# Fitting a nanobody to the helical face of an LprI-like protein

The surface covered by this nanobody was a helical face of the lysozyme inhibitor LprI-like N-terminal domain-containing protein from Methylophaga. It combined aliphatic side chains and a tyrosine with glutamines and charged residues.

Target sequence: MKKIISFSLFVLFSPLAQAQSLCPMTNADAMQACLDGKLQSAIDEMVSDLTIIKQRHAENDALLKSLELSQQTWDAYRKTQCLNVYQTWQNNAQQQAVTASCAIELTRQRNQFLQDYYLK

Starting nanobody: EVQLVESGGGLVQPGGSLRLSCAASGFFDILYGAIGWVRRAPGKGEELVAYINVLRGKTWYADSVKGRFTISADISKNTAYLQMNSLRVEDTAVYYCARILITVGGDPKPYYWGQGTLVTVSS

Backbone model:
Amino acid sequence: MKKIISFSLFVLFSPLAQAQSLCPMTNADAMQACLDGKLQSAIDEMVSDLTIIKQRHAENDALLKSLELSQQTWDAYRKTQCLNVYQTWQNNAQQQAVTASCAIELTRQRNQFLQDYYLK
Amino acid sequence: EVQLVESGGGLVQPGGSLRLSCAASGFFDILYGAIGWVRRAPGKGEELVAYINVLRGKTWYADSVKGRFTISADISKNTAYLQMNSLRVEDTAVYYCARILITVGGDPKPYYWGQGTLVTVSS
Repeated sequence: MKKIISFSLFVLFSPLAQAQSLCPMTNADAMQACLDGKLQSAIDEMVSDLTIIKQRHAENDALLKSLELSQQTWDAYRKTQCLNVYQTWQNNAQQQAVTASCAIELTRQRNQFLQDYYLK
Repeated sequence: EVQLVESGGGLVQPGGSLRLSCAASGFFDILYGAIGWVRRAPGKGEELVAYINVLRGKTWYADSVKGRFTISADISKNTAYLQMNSLRVEDTAVYYCARILITVGGDPKPYYWGQGTLVTVSS
């Protein structure tokens, strides 16, 4: 638990460490192109899961309206939170990776919730 | 699902100006990735005109429009803009807002398209 563990603890809880784990490129342009793709894939998976959930509950209009509202509310939260991250990290070389990691992480967490509570 | 809605096209004389707008909606907002403009002139294929990646602070212009067109974005309105100045007859086309995929070592590739807005430049 000496010098190495202390350094590793900071890396383990960093959104930059998540970005580098997802997209281990050394070229910054390549890393950002990869992160854009990871975000698109996470959104596509979330949309696919929502489609399945809506099909399973197609005759429950009240549930479908409430699900749509909860999804819109979640999307507003994700957008504003990651915009706050973007603004907070202005003039930092890590701004781009950290902001992308914010959107990817929140979208993956939403996906996990949808899968756990609606698709099991 | 991404929805892109273009506006601002019309008839203009050579040397005139127009501003195109692209309102984006859905889960993938304009802060991420590249958004831009593709045009299709009569009898011609697609030409990528310009794109912006807001997060990276990067813009790109085709040589045919460089110095005359300016792309910008308003994150709070989730809207991209194309200011077109010094318009020429050869700029006559249907202009489509598009999401642009930029890959390492590959050419930029549009992968989502709006409905298009017609720009006609004629005397």

All the structures here, and every gain, loss or tie in binding, were computed rather than measured. Each variant was made from the best design so far, called the baseline, and compared with it.

## CDR1 and CDR2 against the helices

With Y32L in CDR1, the baseline was predicted to remain the better binder. The tyrosine had rested against target L39, T99 and A103, whereas the leucine variant could not be placed reliably. Leucine may have fitted this spot poorly, but there were no new contacts to show how.

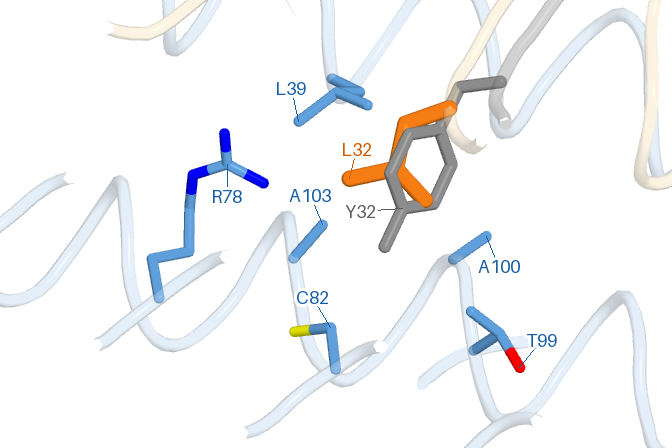
Y32L, with the old side chain in gray, the new one in orange, and target residues including L39, T99 and A103 in blue. Only one of the repeated predictions is pictured each time, with dashes for its possible hydrogen bonds; only those that persist from model to model count as bonds in the text.

The R56K variant, in CDR2, was compared with the baseline, and its predicted binding was far worse. Arginine had formed a salt bridge with target D29 and lain against target Q32 and Q96. Lysine gave no dependable pose, suggesting that positive charge alone was not enough here.

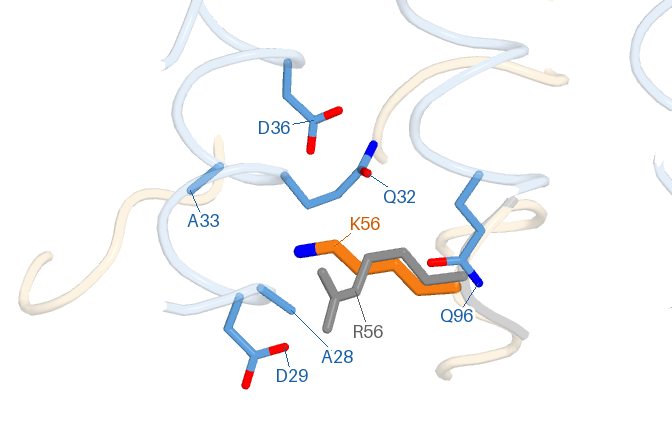
R56K beside target D29, Q32 and Q96.

The prediction for R56Y+I102L was that it greatly strengthened binding. Binder Y56 gave up the salt bridge but stayed against target Q32 and Q96. Nearby, hydrogen bonds appeared from the binder's L55 backbone to target Q96 and from binder K58 to target Q32, while the binder's F27 backbone lost its bond to target R78.

In CDR3, residue 102 only grazed target A33 before and after. The contacts thus pointed toward the tyrosine, although this variant could not separate the edits. Both were carried forward.

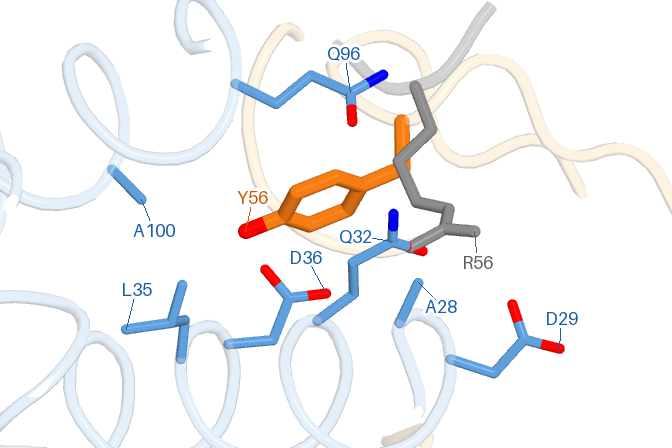
R56Y among target D29, Q32, L35 and Q96.

## Along the helix bearing target Q40

Following Y111R in CDR3, the nanobody was expected to bind less tightly, so the baseline stood. Tyrosine had leaned on target Q40 and hydrogen-bonded to it, while arginine formed a salt bridge with target D44 instead. Binder R99 gained a hydrogen bond to target Q40, and binder F27 reached target L50. These gains apparently did not repay the loss of the ring, perhaps because pairing charges means stripping away some of their water.

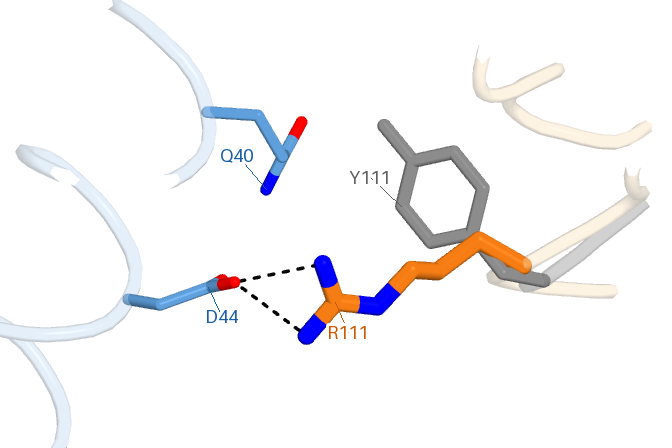
Y111R with target Q40 and D44.

The computed effect of G33L on binding was a large improvement, and it joined the baseline. This CDR1 glycine had only skimmed target D36, but leucine reached target L39 and I43, plausibly filling a hydrophobic gap.

The surroundings adjusted too. Binder L31 met target L83, binder Y32 hydrogen-bonded to target R78, and binder R99 formed a salt bridge with target D36. In exchange, CDR1 lost some packing against target D75, K79 and T99.

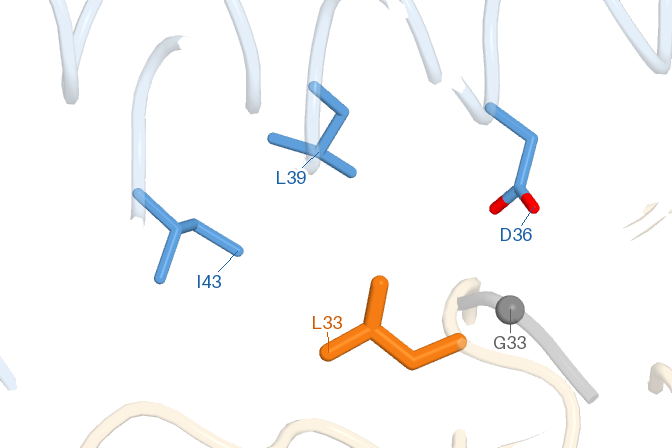
G33L beside target D36, L39 and I43.

## CDR2 and the target's glutamines

With N53E in CDR2, the baseline was predicted to be the better binder by far. The asparagine had made no lasting contact with the target, and the glutamate variant had no reliable pose. The contacts did not explain this result.

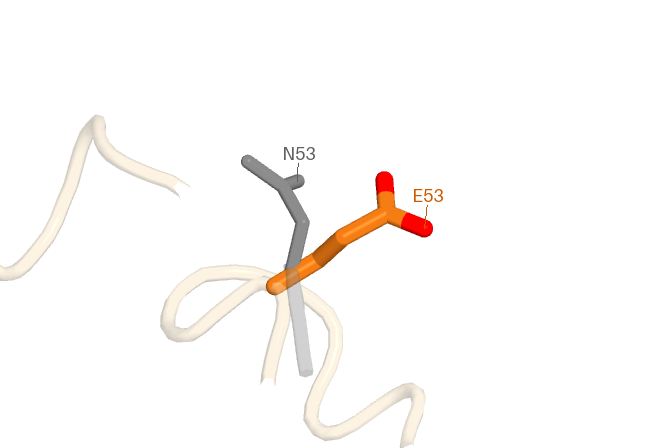
N53E, with no target residue near enough to be drawn.

The Y56R variant was set against the baseline, and its modelled binding was far worse. Arginine recovered the salt bridge to target D29 and hydrogen-bonded to target Q32, while binder V104 gained contact with target A33 and C34. However, binder L55 lost its backbone bond to target Q96 and its contact with target A100, and binder K58 lost its bond to target Q32.

This reversal isolated position 56. It suggested that tyrosine, whose flat ring can lie against glutamine amides, helped to seat the neighbouring residues.

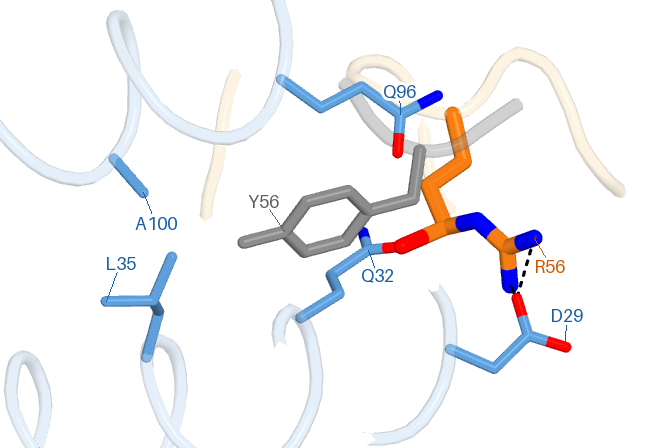
Y56R near target D29, Q32, Q96 and A100.

The expectation for L55H was that it sharply weakened binding. This CDR2 leucine had nestled among target Y86, Q96, T99 and A100, and no convincing placement emerged with histidine. A rigid, more polar ring probably suited that largely nonpolar patch poorly.

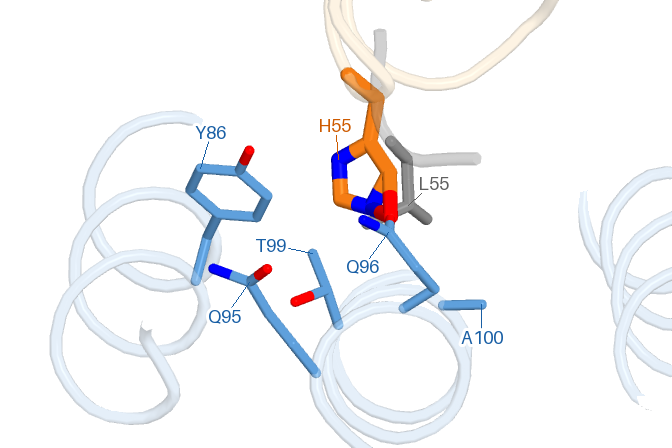
L55H among target Y86, Q96, T99 and A100.

Following Y56R+L102I, the nanobody was predicted to bind far less tightly. Arginine lay against target Q32 alone, and the neighbouring contacts shifted as they had with Y56R. Binder L102, which by now pressed on target A33 and D36 and bonded to the latter through its backbone, became an isoleucine that merely brushed them. Since Y56R was already very costly, the share due to L102I remained unclear.

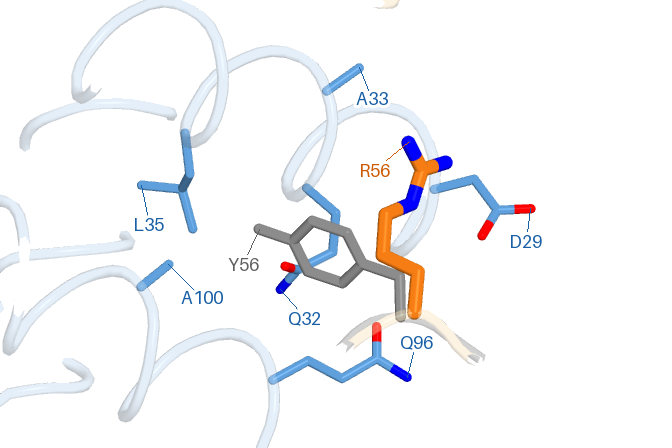
The Y56R edit of Y56R+L102I, near target D29, Q32 and Q96.

The modelled effect of Y56T+V104D on binding was a large reduction. Binder Y56 had covered target Q32 and Q96, and V104 in CDR3 had touched target A30, but the variant could not be positioned with confidence. Threonine may have been too short, or aspartate unwelcome near the acidic target D29.

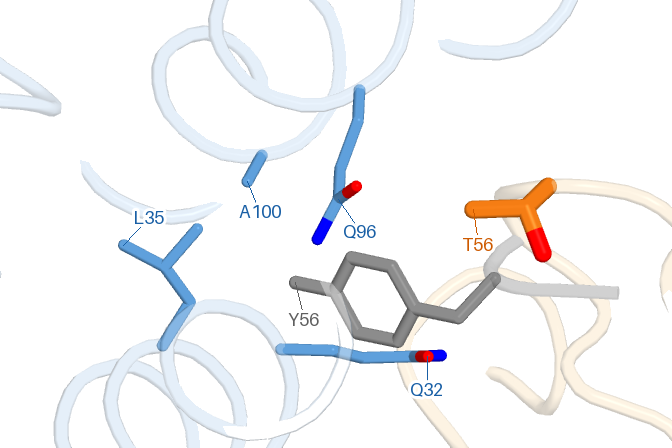
Y56T with target Q32, L35, Q96 and A100.

## The flanks of the interface

With L31F in CDR1, the baseline was roughly matched in predicted binding, and the edit was not kept. Phenylalanine lay against target L83 and Y86 just as leucine had. Other CDR1 contacts were traded, with binder Y32, for example, regaining target T99 but losing its hydrogen bond to target R78. Either hydrophobic side chain seemed adequate.

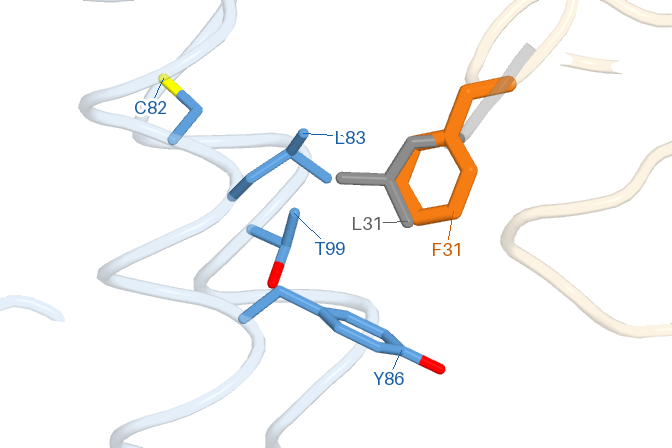
L31F beside target C82, L83, Y86 and T99.

The Y56R+V104A variant was weighed against the baseline, and its computed binding was far worse. Arginine hardly reached target Q32 and Q96, and alanine exchanged valine's contact with target A30 for a glancing one with target A33. Binder K58 lost its bond to target Q32, and binder L102 its packing against target D36. Removing the tyrosine could have sufficed, so the alanine's effect was unresolved.

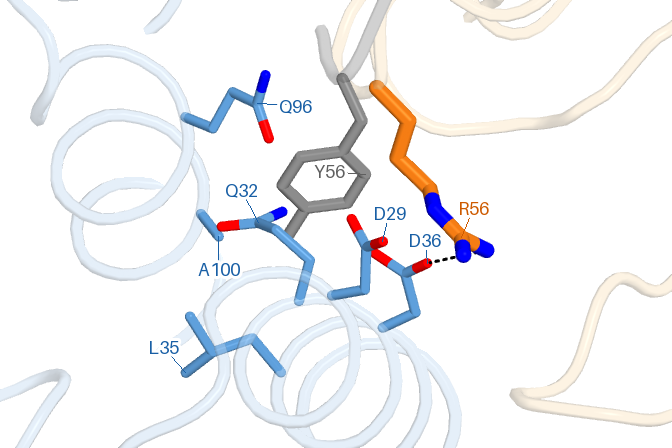
The Y56R edit of Y56R+V104A, near target Q32, D36 and Q96.

The prediction for Y56R+T103G was much weaker binding. In CDR3, threonine had only brushed target A33, and glycine made no steady contact. Arginine retained only target Q32, while binder L55 and K58 again lost their hydrogen bonds. The likelier cause was therefore in CDR2, although glycine could also have loosened CDR3.

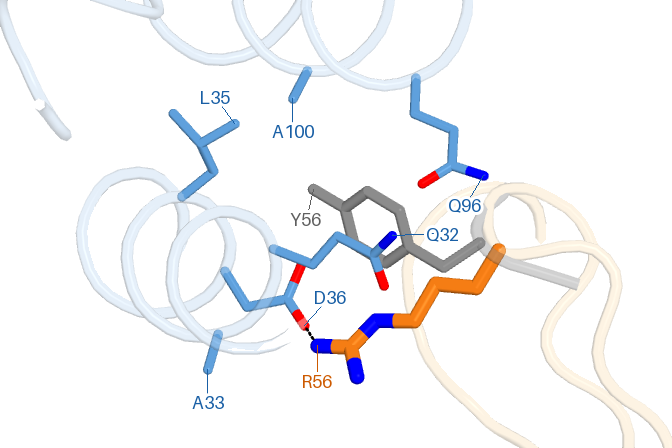
The Y56R edit of Y56R+T103G, near target Q32, Q96 and A100.

## The middle of the helical face

Following R99N in CDR3, the nanobody was expected to bind much less tightly. Arginine had formed a salt bridge with target D36 and a hydrogen bond with target Q40, and the asparagine variant yielded no trustworthy pose. Being shorter and neutral, asparagine presumably could not replace those interactions.

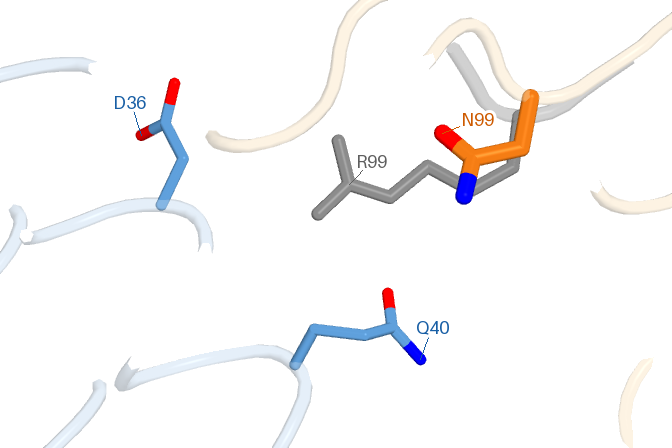
R99N with target D36 and Q40.

The predicted effect of Y32I on binding was an improvement, and it entered the baseline. Tyrosine's contacts with target L39 and A103 and its hydrogen bond to target R78 gave way to isoleucine resting on target T99. Elsewhere in CDR1, the G26 backbone bonded to target K79, and binder D29 settled against target R78 and K79.

The smaller side chain may have let the loop sit closer. Size alone would not explain why leucine had fared worse here, so either isoleucine's branching near the backbone or the arrival of binder L33 may have mattered.

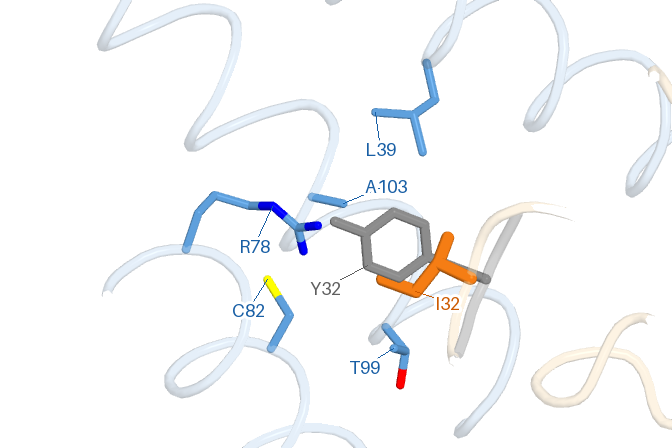
Y32I among target L39, R78, T99 and A103.

## The patch around target Y86

With V54I in CDR2, the baseline was predicted to remain much the better binder. Valine had made only slight contact with target Y86, and the isoleucine variant could not be placed reliably. The extra bulk may have crowded the loop, but the contacts offered no explanation.

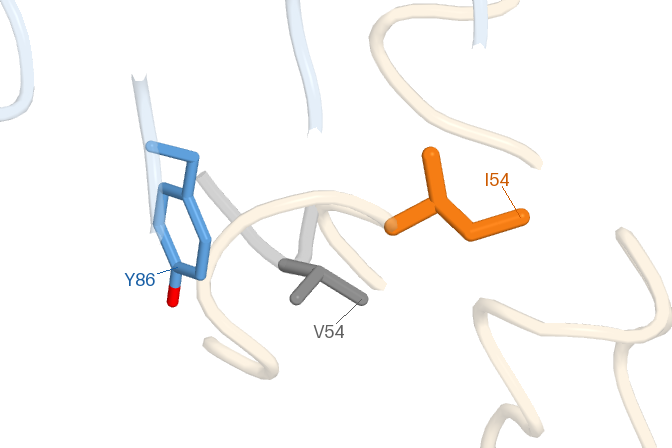
V54I near target Y86, with the variant laid onto the earlier design's pose.

The L55T+L102F variant was compared with the baseline, and its predicted binding was far worse. Threonine kept target Q96 and T99 but lost target Y86, A100 and the backbone bond to Q96. Phenylalanine kept target A33 and the backbone bond to target D36, but no longer packed against that aspartate. Reduced hydrophobic coverage at binder position 55 would agree with L55H, though neither edit was isolated.

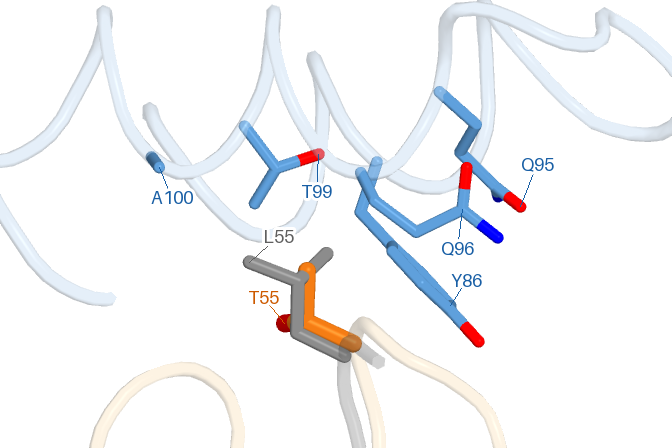
L55T among target Y86, Q96, T99 and A100.

## The interface as a whole

The best design carried Y32I+G33L+R56Y+I102L and was predicted, with a confidently modelled interface, to bind far better than the starting nanobody.

Final sequence: EVQLVESGGGLVQPGGSLRLSCAASGFFDILILAIGWVRRAPGKGEELVAYINVLYGKTWYADSVKGRFTISADISKNTAYLQMNSLRVEDTAVYYCARILLTVGGDPKPYYWGQGTLVTVSS

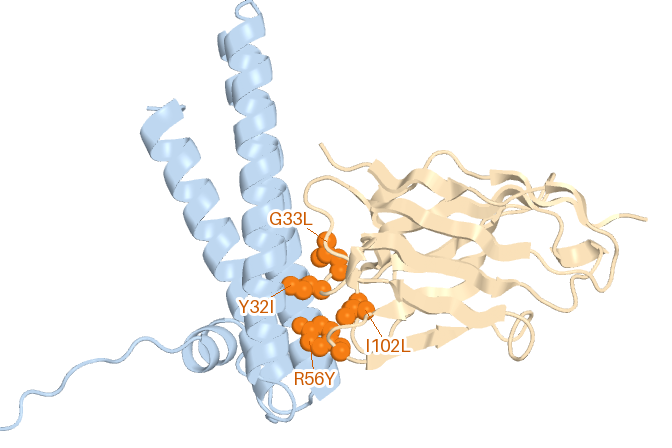
The final complex, with the target in pale blue, the binder in pale orange and the side chains that differ from the start as orange spheres.

In the binder's CDR1, the predictions favored leucine at 33 to cover target L39 and I43, isoleucine beside it at 32, and either leucine or phenylalanine at 31. In CDR2, they favored leucine at 55 against the target's Y86 patch and tyrosine at 56 across target Q32 and Q96. In CDR3, they favored arginine at 99 facing target D36 and tyrosine at 111 against target Q40. Leucine at 102 was retained but never tested alone.

The predictions argued against arginine or lysine at binder position 56, polar replacements at 55, a short neutral residue at 99, and the N53E and V54I edits, despite how little those positions touched the target. Overall, they favored well-fitted hydrophobic side chains with the surrounding hydrogen bonds intact, and did not reward trading a tyrosine for an extra salt bridge.